# Designing a nanobody against a DUF5348 domain-containing protein

The target is a DUF5348 domain-containing protein from Eubacteriales, and the binder is a nanobody. Residues are numbered sequentially along each chain.

Target sequence: MITGVLKTGSGSDIYITGDNSPNNISIRSGQYLYLAVRDCWIPVIIRYSPQTGDWVFQNLENINVNGQKVMLKS

Starting binder sequence: QVQLQESGGGLVQAGGSLRLSCAASGSISSVDFVTWYRQAPGKQREWVATMNSRGSTDYASSVEGRFTLSRDNAKNTVYLQMNSLKPEDTAVYYCNLERRLRLYWGQGTQVTVSS

The two are predicted to dock like this:
Amino acid sequence: MITGVLKTGSGSDIYITGDNSPNNISIRSGQYLYLAVRDCWIPVIIRYSPQTGDWVFQNLENINVNGQKVMLKS
Amino acid sequence: QVQLQESGGGLVQAGGSLRLSCAASGSISSVDFVTWYRQAPGKQREWVATMNSRGSTDYASSVEGRFTLSRDNAKNTVYLQMNSLKPEDTAVYYCNLERRLRLYWGQGTQVTVSS
């Protein structure tokens, strides 16, 4: 389990930087994550939209992904 | 695979109540997350409520105090009790279950709240 904050980079780069990760963790389009909402986690799929040039949560497309607290289970 | 069937939507007057059901085709005791979303006409989908595997719940601020999640493992069904309904609650409500790192969606059920 890795927790941290999503950071968008140049171009289509996106990473988790965080609390218990020794290095940034690259994220792929279609990847399964957990998004912090209020006091809970919700499962989301993150996807790159080449049409807008933005990353979105497929479940919740109106949230800016940059800066969101996330968890990656493994 | 898990198949989901939402039901319980309909037309109700403002101030009324509805109970939405989300019936799963298998045991829900192994479900890790239950999440309800809703989508009003012309708007983007929004998060409504979630329950984790330990039964802990959280709600969007717009519905907190009015909506309650619960589950009945014997019936493999999750419920969203909606009280004090407002016209702003009019939407298609979608059930989303996470089981073994896979997301399953229902078809949605329409809720219409008349003033």

The structures are computed, and the changes in binding reflect a structure prediction model's own confidence in each interface; nothing here is measured.

## Variant 1: alanine in place of Asp58, methionine in place of Leu101

Asp58, in CDR2, hydrogen-bonds to the backbone of the target's Asp39 and touches Cys40, but its negative charge lies close to that of Asp39. Leu101, in CDR3, rests against the target's Tyr32. For binding to the target, this pair of mutations is predicted to be beneficial, and it becomes the new baseline. Ala58 still contacts Cys40, and Met101 still covers Tyr32. Relief of the repulsion between like charges probably helps, although the two mutations are not separated.

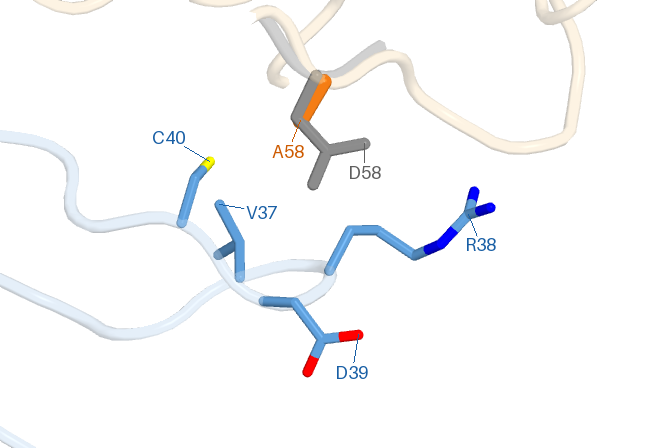
Alanine in place of Asp58 (old side chain gray, new one orange), with the target's Val37, Arg38, Asp39 and Cys40 in blue. These views use one predicted model apiece and draw its polar contacts as dashes; the description keeps to bonds found in a majority of the models.

## Variant 2: proline in place of Thr50, lysine in place of Leu103

Thr50, in CDR2, sits against the target's Cys40 and Ile42. Leu103, in CDR3, lies against Tyr32, Pro43 and Ile45. Assuming the binder acquires both mutations, the complex with the target is predicted to be far less stable, so the baseline stays. The model finds no placement it trusts, so no new contacts can be described. A likely reason is that lysine brings a positive charge to a largely nonpolar site.

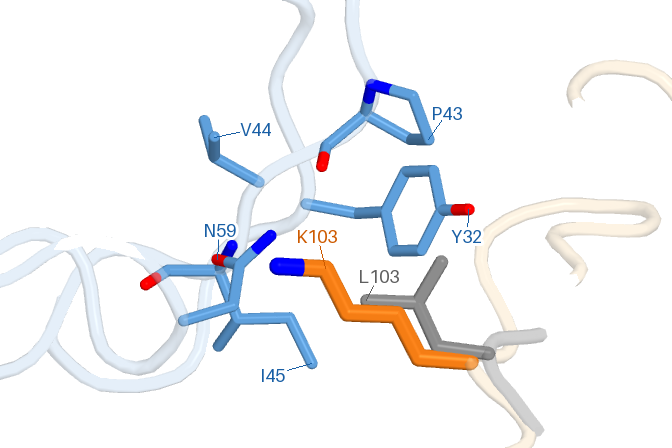
Lysine in place of Leu103, the variant laid onto the earlier design's pose, with the target's Tyr32, Pro43, Val44, Ile45 and Asn59.

## Variant 3: alanine in place of Arg102, lysine in place of Leu103

Arg102, in CDR3, only grazes the target's Tyr32, while its neighbor Leu103 contacts Tyr32, Pro43 and Ile45. It seems that this pair, when placed in the baseline, is strongly unfavorable to predicted binding, and it is dropped. Again the model offers no reliable pose. The charge of lysine among nonpolar neighbors is the likelier problem, since Arg102 has little contact to lose.

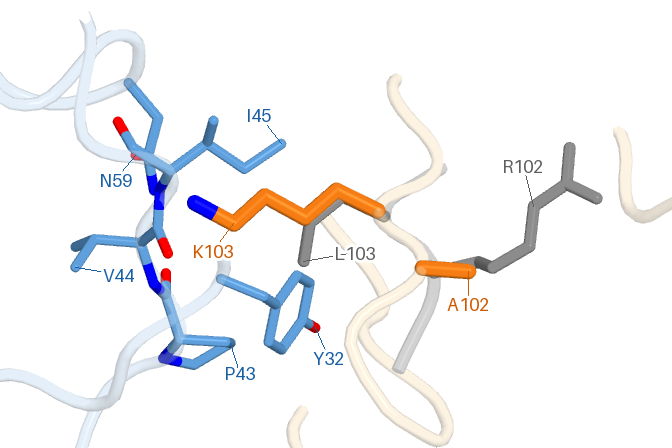
Lysine in place of Leu103 and alanine in place of Arg102, the variant laid onto the earlier design's pose, with the target's Tyr32, Pro43, Val44, Ile45 and Asn59.

## Variant 4: serine in place of Thr50, lysine in place of Arg102

Thr50 touches the target's Cys40 and Ile42, and Arg102 has only a marginal contact with Tyr32. For binding to the target, the combination is predicted to be detrimental, and the baseline is kept. Ser50 makes only slight contact with Cys40 and Ile42, Lys102 is as peripheral as the arginine was, and the binder's Tyr37 loses a hydrogen bond to the target's Asn59. Serine lacks threonine's methyl group, which may explain the thinner contact in CDR2.

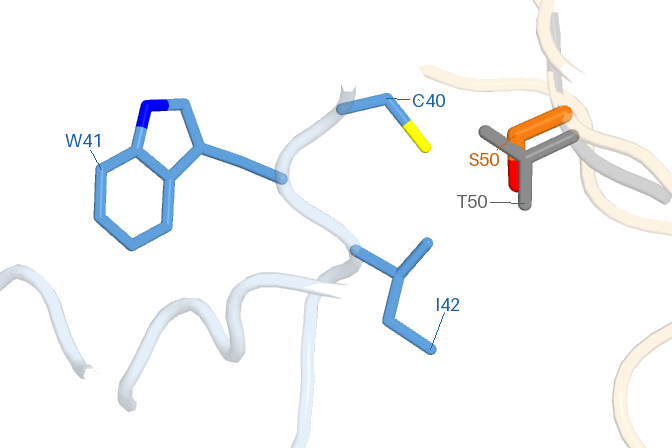
Serine in place of Thr50, with the target's Cys40, Trp41 and Ile42.

## Variant 5: phenylalanine in place of Tyr59, valine in place of Leu103

Tyr59, in CDR2, hydrogen-bonds through its backbone to the target's Arg38. Leu103 contacts Tyr32, Pro43 and Ile45. Were the binder to acquire both mutations, the complex with the target would, by prediction, be far less stable; neither is carried forward. The interface is not modelled with any confidence. Valine is smaller than leucine and may fill the site less well, but the mutation at Tyr59 could also contribute.

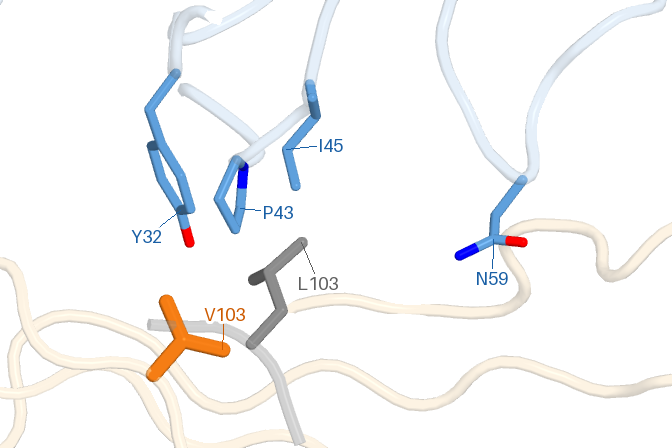
Valine in place of Leu103, with the target's Tyr32, Pro43, Ile45 and Asn59.

## Variant 6: tryptophan in place of Phe33, proline in place of Thr50

Phe33, in CDR1, lies against the target's Tyr34, Trp41 and Pro43, and Thr50 against Cys40 and Ile42. It seems that this pair, when placed in the baseline, is favorable to predicted binding, and it becomes the new baseline. Trp33 keeps the contacts of Phe33 and adds Cys40, while Pro50 keeps those of Thr50. The binder's Thr35 now reaches Ile42, though Tyr37 loses its hydrogen bond to Asn59. The larger aromatic surface of tryptophan may help, but the gain belongs to the pair.

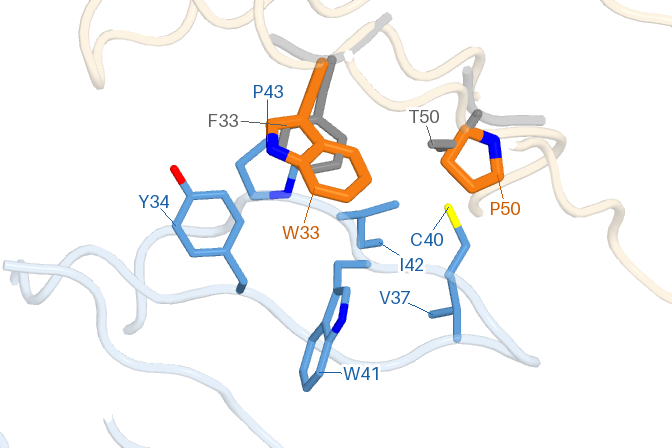
Tryptophan in place of Phe33 and proline in place of Thr50, with the target's Tyr34, Val37, Cys40, Trp41, Ile42 and Pro43.

## Variant 7: threonine in place of Pro50, glutamate in place of Ser56

Pro50 contacts the target's Cys40 and Ile42. Ser56, also in CDR2, makes a marginal contact with Cys40. For binding to the target, the two mutations together are predicted to be highly detrimental, and the baseline is unchanged. Thr50 keeps Ile42 but loses Cys40, and Glu56 has no steady partner. Elsewhere, the binder's Thr35 leaves Ile42 and Glu98 loses its packing against Tyr34. Threonine is more polar than proline, which may suit this patch less, but the pair leaves the cause open.

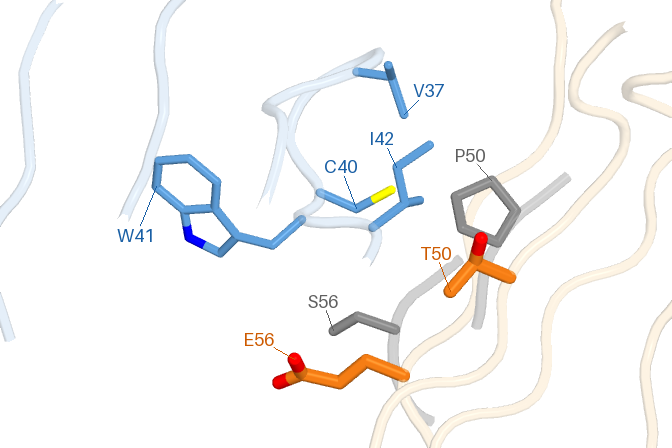
Threonine in place of Pro50 and glutamate in place of Ser56, with the target's Val37, Cys40, Trp41 and Ile42.

## Variant 8: glutamate in place of Trp33, asparagine in place of Leu103

Trp33 covers the target's Tyr34, Cys40, Trp41 and Pro43, and Leu103 covers Tyr32, Pro43 and Ile45. Assuming the binder acquires these mutations, the complex with the target is expected to be far less stable, and the baseline stands. No dependable pose emerges. Both mutations replace nonpolar side chains with polar or charged ones, a probable cost against such surfaces, though their shares cannot be divided.

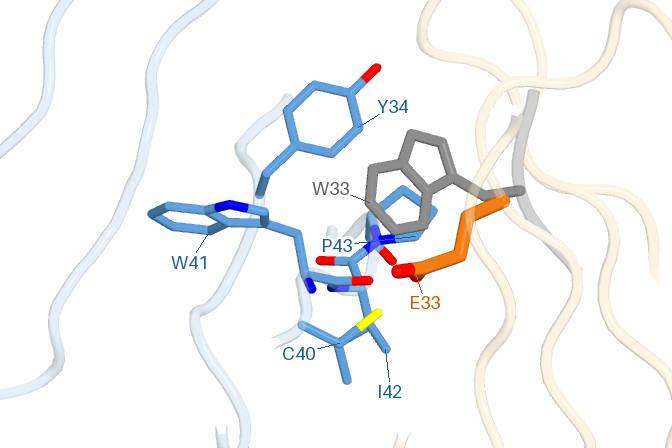
Glutamate in place of Trp33, the variant laid onto the earlier design's pose, with the target's Tyr34, Cys40, Trp41, Ile42 and Pro43.

## Variant 9: leucine in place of Trp33, tyrosine in place of Thr57

Trp33 contacts the target's Tyr34, Cys40, Trp41 and Pro43, whereas Thr57, in CDR2, has no steady contact. It seems that this pair, when placed in the baseline, is inconsequential for predicted binding, and it is not carried forward. Leu33 keeps only Tyr34, and Tyr57 grazes Cys40. The binder's Trp47 loses Arg38, but Tyr37 hydrogen-bonds to Asn59, and Asn52 touches Cys40 and hydrogen-bonds to the backbone of Trp41. These gains may offset the smaller nonpolar surface at position 33.

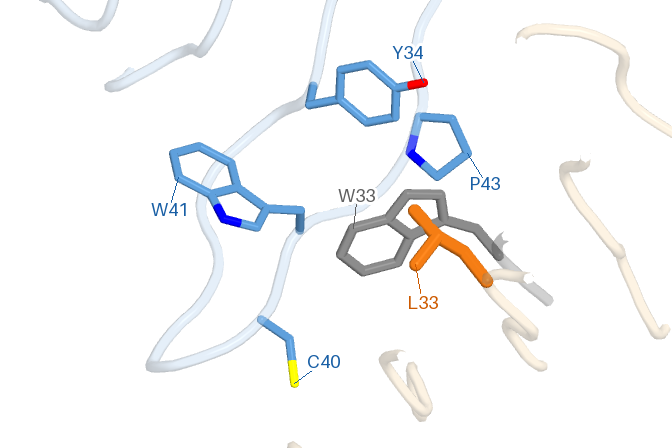
Leucine in place of Trp33, with the target's Tyr34, Cys40, Trp41 and Pro43.

## Variant 10: glutamate in place of Ala58, proline in place of Met101

Ala58 lies against the target's Arg38, and Met101 against Tyr32. For binding to the target, this combination is predicted to be severely detrimental, and it is set aside. The model does not settle on a credible pose. Glutamate restores a negative charge in the neighborhood of the target's Asp39, a plausible source of repulsion, but proline in CDR3 may matter as much.

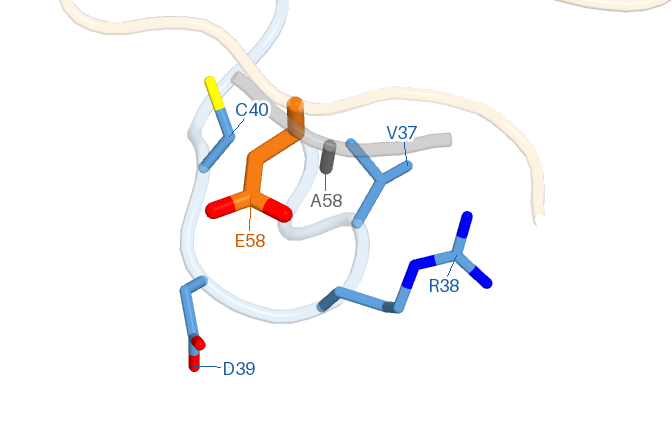
Glutamate in place of Ala58, with the target's Val37, Arg38, Asp39 and Cys40.

## Variant 11: histidine in place of Thr35, isoleucine in place of Leu103

Thr35, in CDR1, touches the target's Ile42, and Leu103 sits on Tyr32, Pro43 and Ile45. With both mutations in the binder, the complex with the target is predicted to be far less stable, so the baseline holds. The new contacts cannot be read with confidence. Isoleucine is as nonpolar as leucine but branched differently, so shape may matter at 103; the bulkier histidine is an equally open suspect.

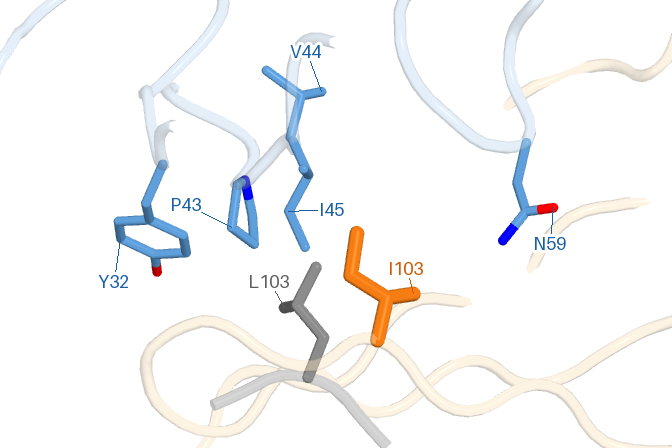
Isoleucine in place of Leu103, with the target's Tyr32, Pro43, Val44, Ile45 and Asn59.

## Variant 12: tyrosine in place of Arg102, phenylalanine in place of Leu103

Arg102 is at the margin of the target's Tyr32, and Leu103 contacts Tyr32, Pro43 and Ile45. It seems that these mutations, when placed in the baseline, are strongly unfavorable to predicted binding; the design is not adopted. The model gives no trustworthy interface. Phenylalanine is nonpolar but larger than leucine, so the site may lack room for it, although the mutation at Arg102 is not ruled out.

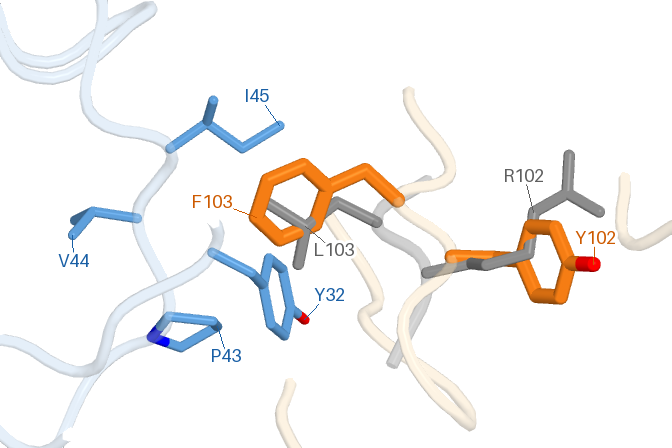
Phenylalanine in place of Leu103 and tyrosine in place of Arg102, with the target's Tyr32, Pro43, Val44 and Ile45.

## Variant 13: arginine in place of Pro50, threonine in place of Met101

Pro50 rests on the target's Cys40 and Ile42, and Met101 on Tyr32. For binding to the target, the pair is predicted to be very detrimental, and the baseline remains. No pose is reliable enough to describe. Arginine puts a large, charged side chain where a small nonpolar one sat, a likely handicap, while threonine also gives up some of methionine's nonpolar surface.

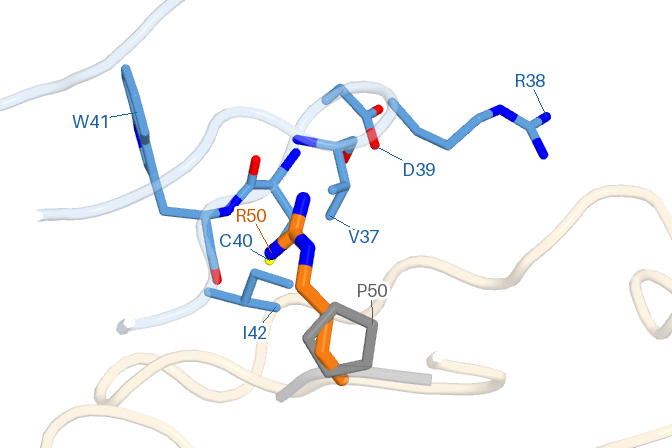
Arginine in place of Pro50, the variant laid onto the earlier design's pose, with the target's Val37, Arg38, Asp39, Cys40, Trp41 and Ile42.

## Variant 14: threonine in place of Trp33, glutamate in place of Ser56

Trp33 contacts the target's Tyr34, Cys40, Trp41 and Pro43, and Ser56 brushes Cys40. Assuming the binder acquires both mutations, the complex with the target is predicted to be more stable, and this variant becomes the new baseline. Thr33 keeps only Pro43, Glu56 stays at the edge of Cys40, and the binder's Thr35 loses Ile42. The contacts shrink, so they do not explain the gain.

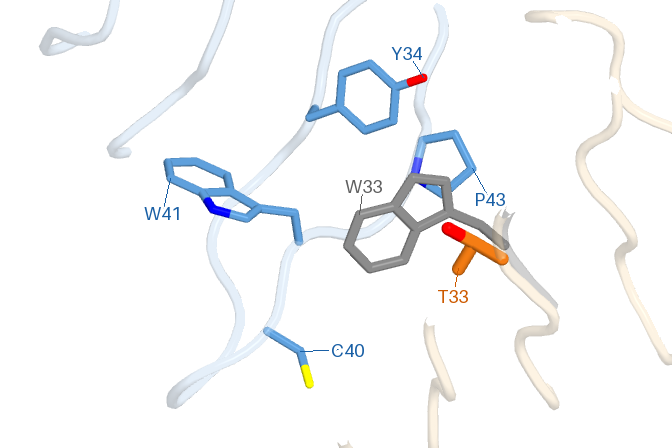
Threonine in place of Trp33, with the target's Tyr34, Cys40, Trp41 and Pro43.

## Variant 15: isoleucine in place of Thr33, tyrosine in place of Glu98

Thr33 touches the target's Pro43. Glu98, in CDR3, hydrogen-bonds to Tyr32 and Tyr34 and lies against both, as well as Pro43. It seems that this pair, when placed in the baseline, is unfavorable to predicted binding, and it is left behind. Ile33 gains Tyr34 and Ile42, and Tyr98 retains the packing of Glu98 but not its hydrogen bonds. The binder's Met101 also leaves Tyr32. Loss of those hydrogen bonds is a reasonable explanation, though not an isolated one.

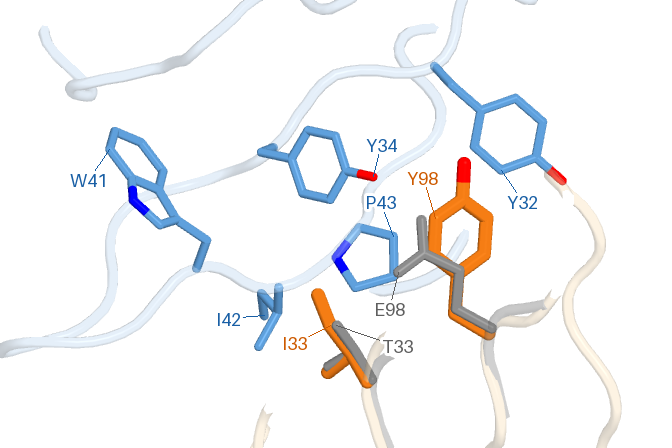
Tyrosine in place of Glu98 and isoleucine in place of Thr33, with the target's Tyr32, Tyr34, Trp41, Ile42 and Pro43.

## Variant 16: asparagine in place of Thr57, tyrosine in place of Leu103

Thr57 now skims the target's Cys40, and Leu103 contacts Tyr32, Pro43 and Ile45. For binding to the target, these mutations are predicted to be highly detrimental, and the baseline does not change. Asn57 behaves like the threonine. Tyr103 keeps all the leucine's contacts, adds Val44 and hydrogen-bonds to its backbone. The contact list therefore does not explain the loss; the larger, more polar side chain may simply fit poorly.

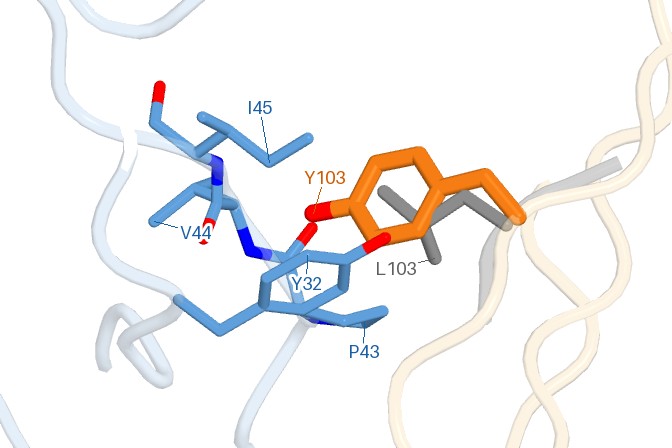
Tyrosine in place of Leu103, with the target's Tyr32, Pro43, Val44 and Ile45.

## Variant 17: glycine in place of Ala58, leucine in place of Glu98

Ala58 contacts the target's Arg38 and Cys40, and Glu98 binds Tyr32 and Tyr34 through hydrogen bonds while also touching Pro43. Given both mutations, the complex with the target is predicted to be less stable, and neither is retained. The whole pose shifts. Leu98 covers Tyr32, Pro43, Val44 and Ile45, and the binder's Asp32 hydrogen-bonds to the target's Tyr32, but Thr33, Tyr37 and Gln44 lose their contacts with Pro43, Leu60 and Asn62. Leucine cannot replace the glutamate's hydrogen bonds, which may have helped hold the original pose.

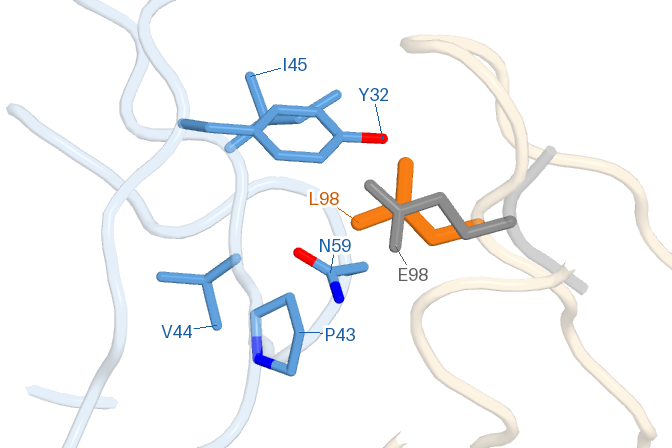
Leucine in place of Glu98, the old binder laid onto the new pose, with the target's Tyr32, Pro43, Val44, Ile45 and Asn59.

## Variant 18: valine in place of Ala58, leucine in place of Tyr59

Ala58 lies against the target's Arg38 and Cys40, and Tyr59 hydrogen-bonds to Arg38 through its backbone. It seems that this pair, when placed in the baseline, is unfavorable to predicted binding, and the baseline is retained. Val58 and Leu59 preserve the contacts of the residues they replace, so the contacts give no reason for the decline.

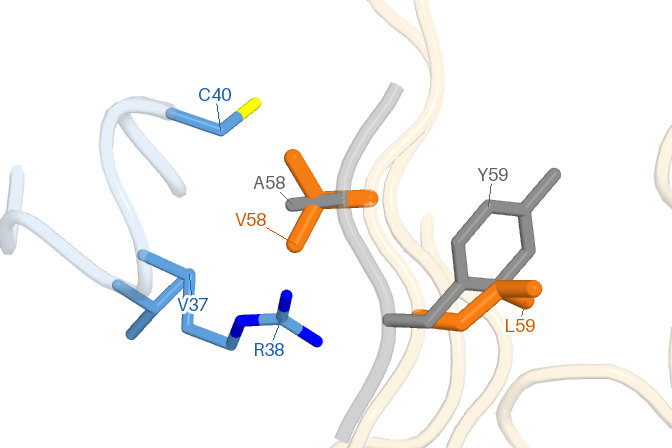
Valine in place of Ala58 and leucine in place of Tyr59, with the target's Val37, Arg38 and Cys40.

## Variant 19: glutamate in place of Thr33, phenylalanine in place of Met101

Thr33 touches the target's Pro43, and Met101 covers Tyr32. For binding to the target, the combination is predicted to be severely detrimental, and it is rejected. The model reaches no dependable pose. A charged glutamate beside nonpolar Pro43 is a plausible liability, but the bulkier ring at 101 may share the blame.

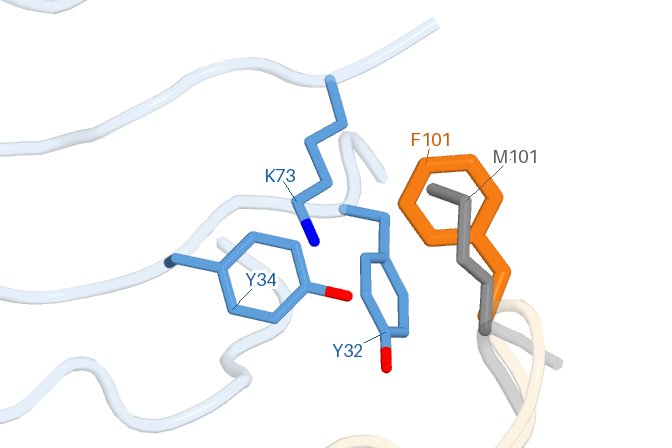
Phenylalanine in place of Met101, the variant laid onto the earlier design's pose, with the target's Tyr32, Tyr34 and Lys73.

## The overall best design

The best design is variant 14, which carries Thr33, Pro50, Glu56, Ala58 and Met101. It is predicted to bind far better than the starting design, with a confidently modelled interface.

Final binder sequence: QVQLQESGGGLVQAGGSLRLSCAASGSISSVDTVTWYRQAPGKQREWVAPMNSRGETAYASSVEGRFTLSRDNAKNTVYLQMNSLKPEDTAVYYCNLERRMRLYWGQGTQVTVSS

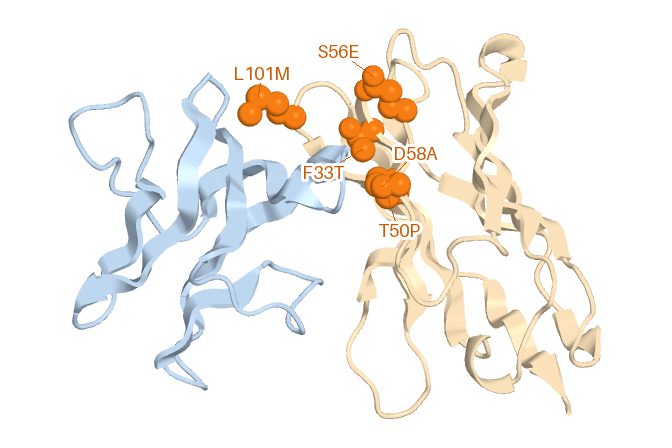
The whole final complex, target pale blue and binder pale orange, with the side chains that differ from the start as orange spheres.

## What this target wants from a binder

The predictions favor leucine at 103, against the target's Tyr32, Pro43 and Ile45. Lysine, asparagine, valine, isoleucine, phenylalanine and tyrosine all accompany large predicted losses. Each came with a second mutation, but the pattern holds across many partners and argues for leaving this leucine alone.

Next to it, Glu98 suits the hydroxyl-bearing pair Tyr32 and Tyr34. Tyrosine and leucine both lose its hydrogen bonds in variants predicted to be worse. Met101 serves well over Tyr32; proline, threonine and phenylalanine there all appear in much weaker predictions, again with partners.

In CDR2, a small nonpolar residue looks best against Cys40 and Ile42. Proline at 50 is part of an improved pair, whereas arginine, or a return to threonine, falls in poor ones. At 58, alanine is favored: acidic side chains risk repulsion from Asp39, and glycine and valine also appear in weaker variants. Tyr59 is best kept, though its replacements were never tested alone.

Position 33 is more forgiving. Phenylalanine, tryptophan, leucine and threonine all occur in workable designs, so more contact there does not guarantee better predicted binding. Glutamate is the one to avoid, having failed twice in company. At 56, glutamate is acceptable beside Thr33 and Pro50, but its own effect is unknown.

The framework contributes too: Tyr37 meets Leu60, Gln44 meets Asn62, Trp47 spans Val37, Arg38, Ile42 and Leu60, Trp105 meets Asn59, and Glu64 forms a salt bridge with Arg38. None of these was mutated, so keeping them is a cautious choice rather than a tested rule.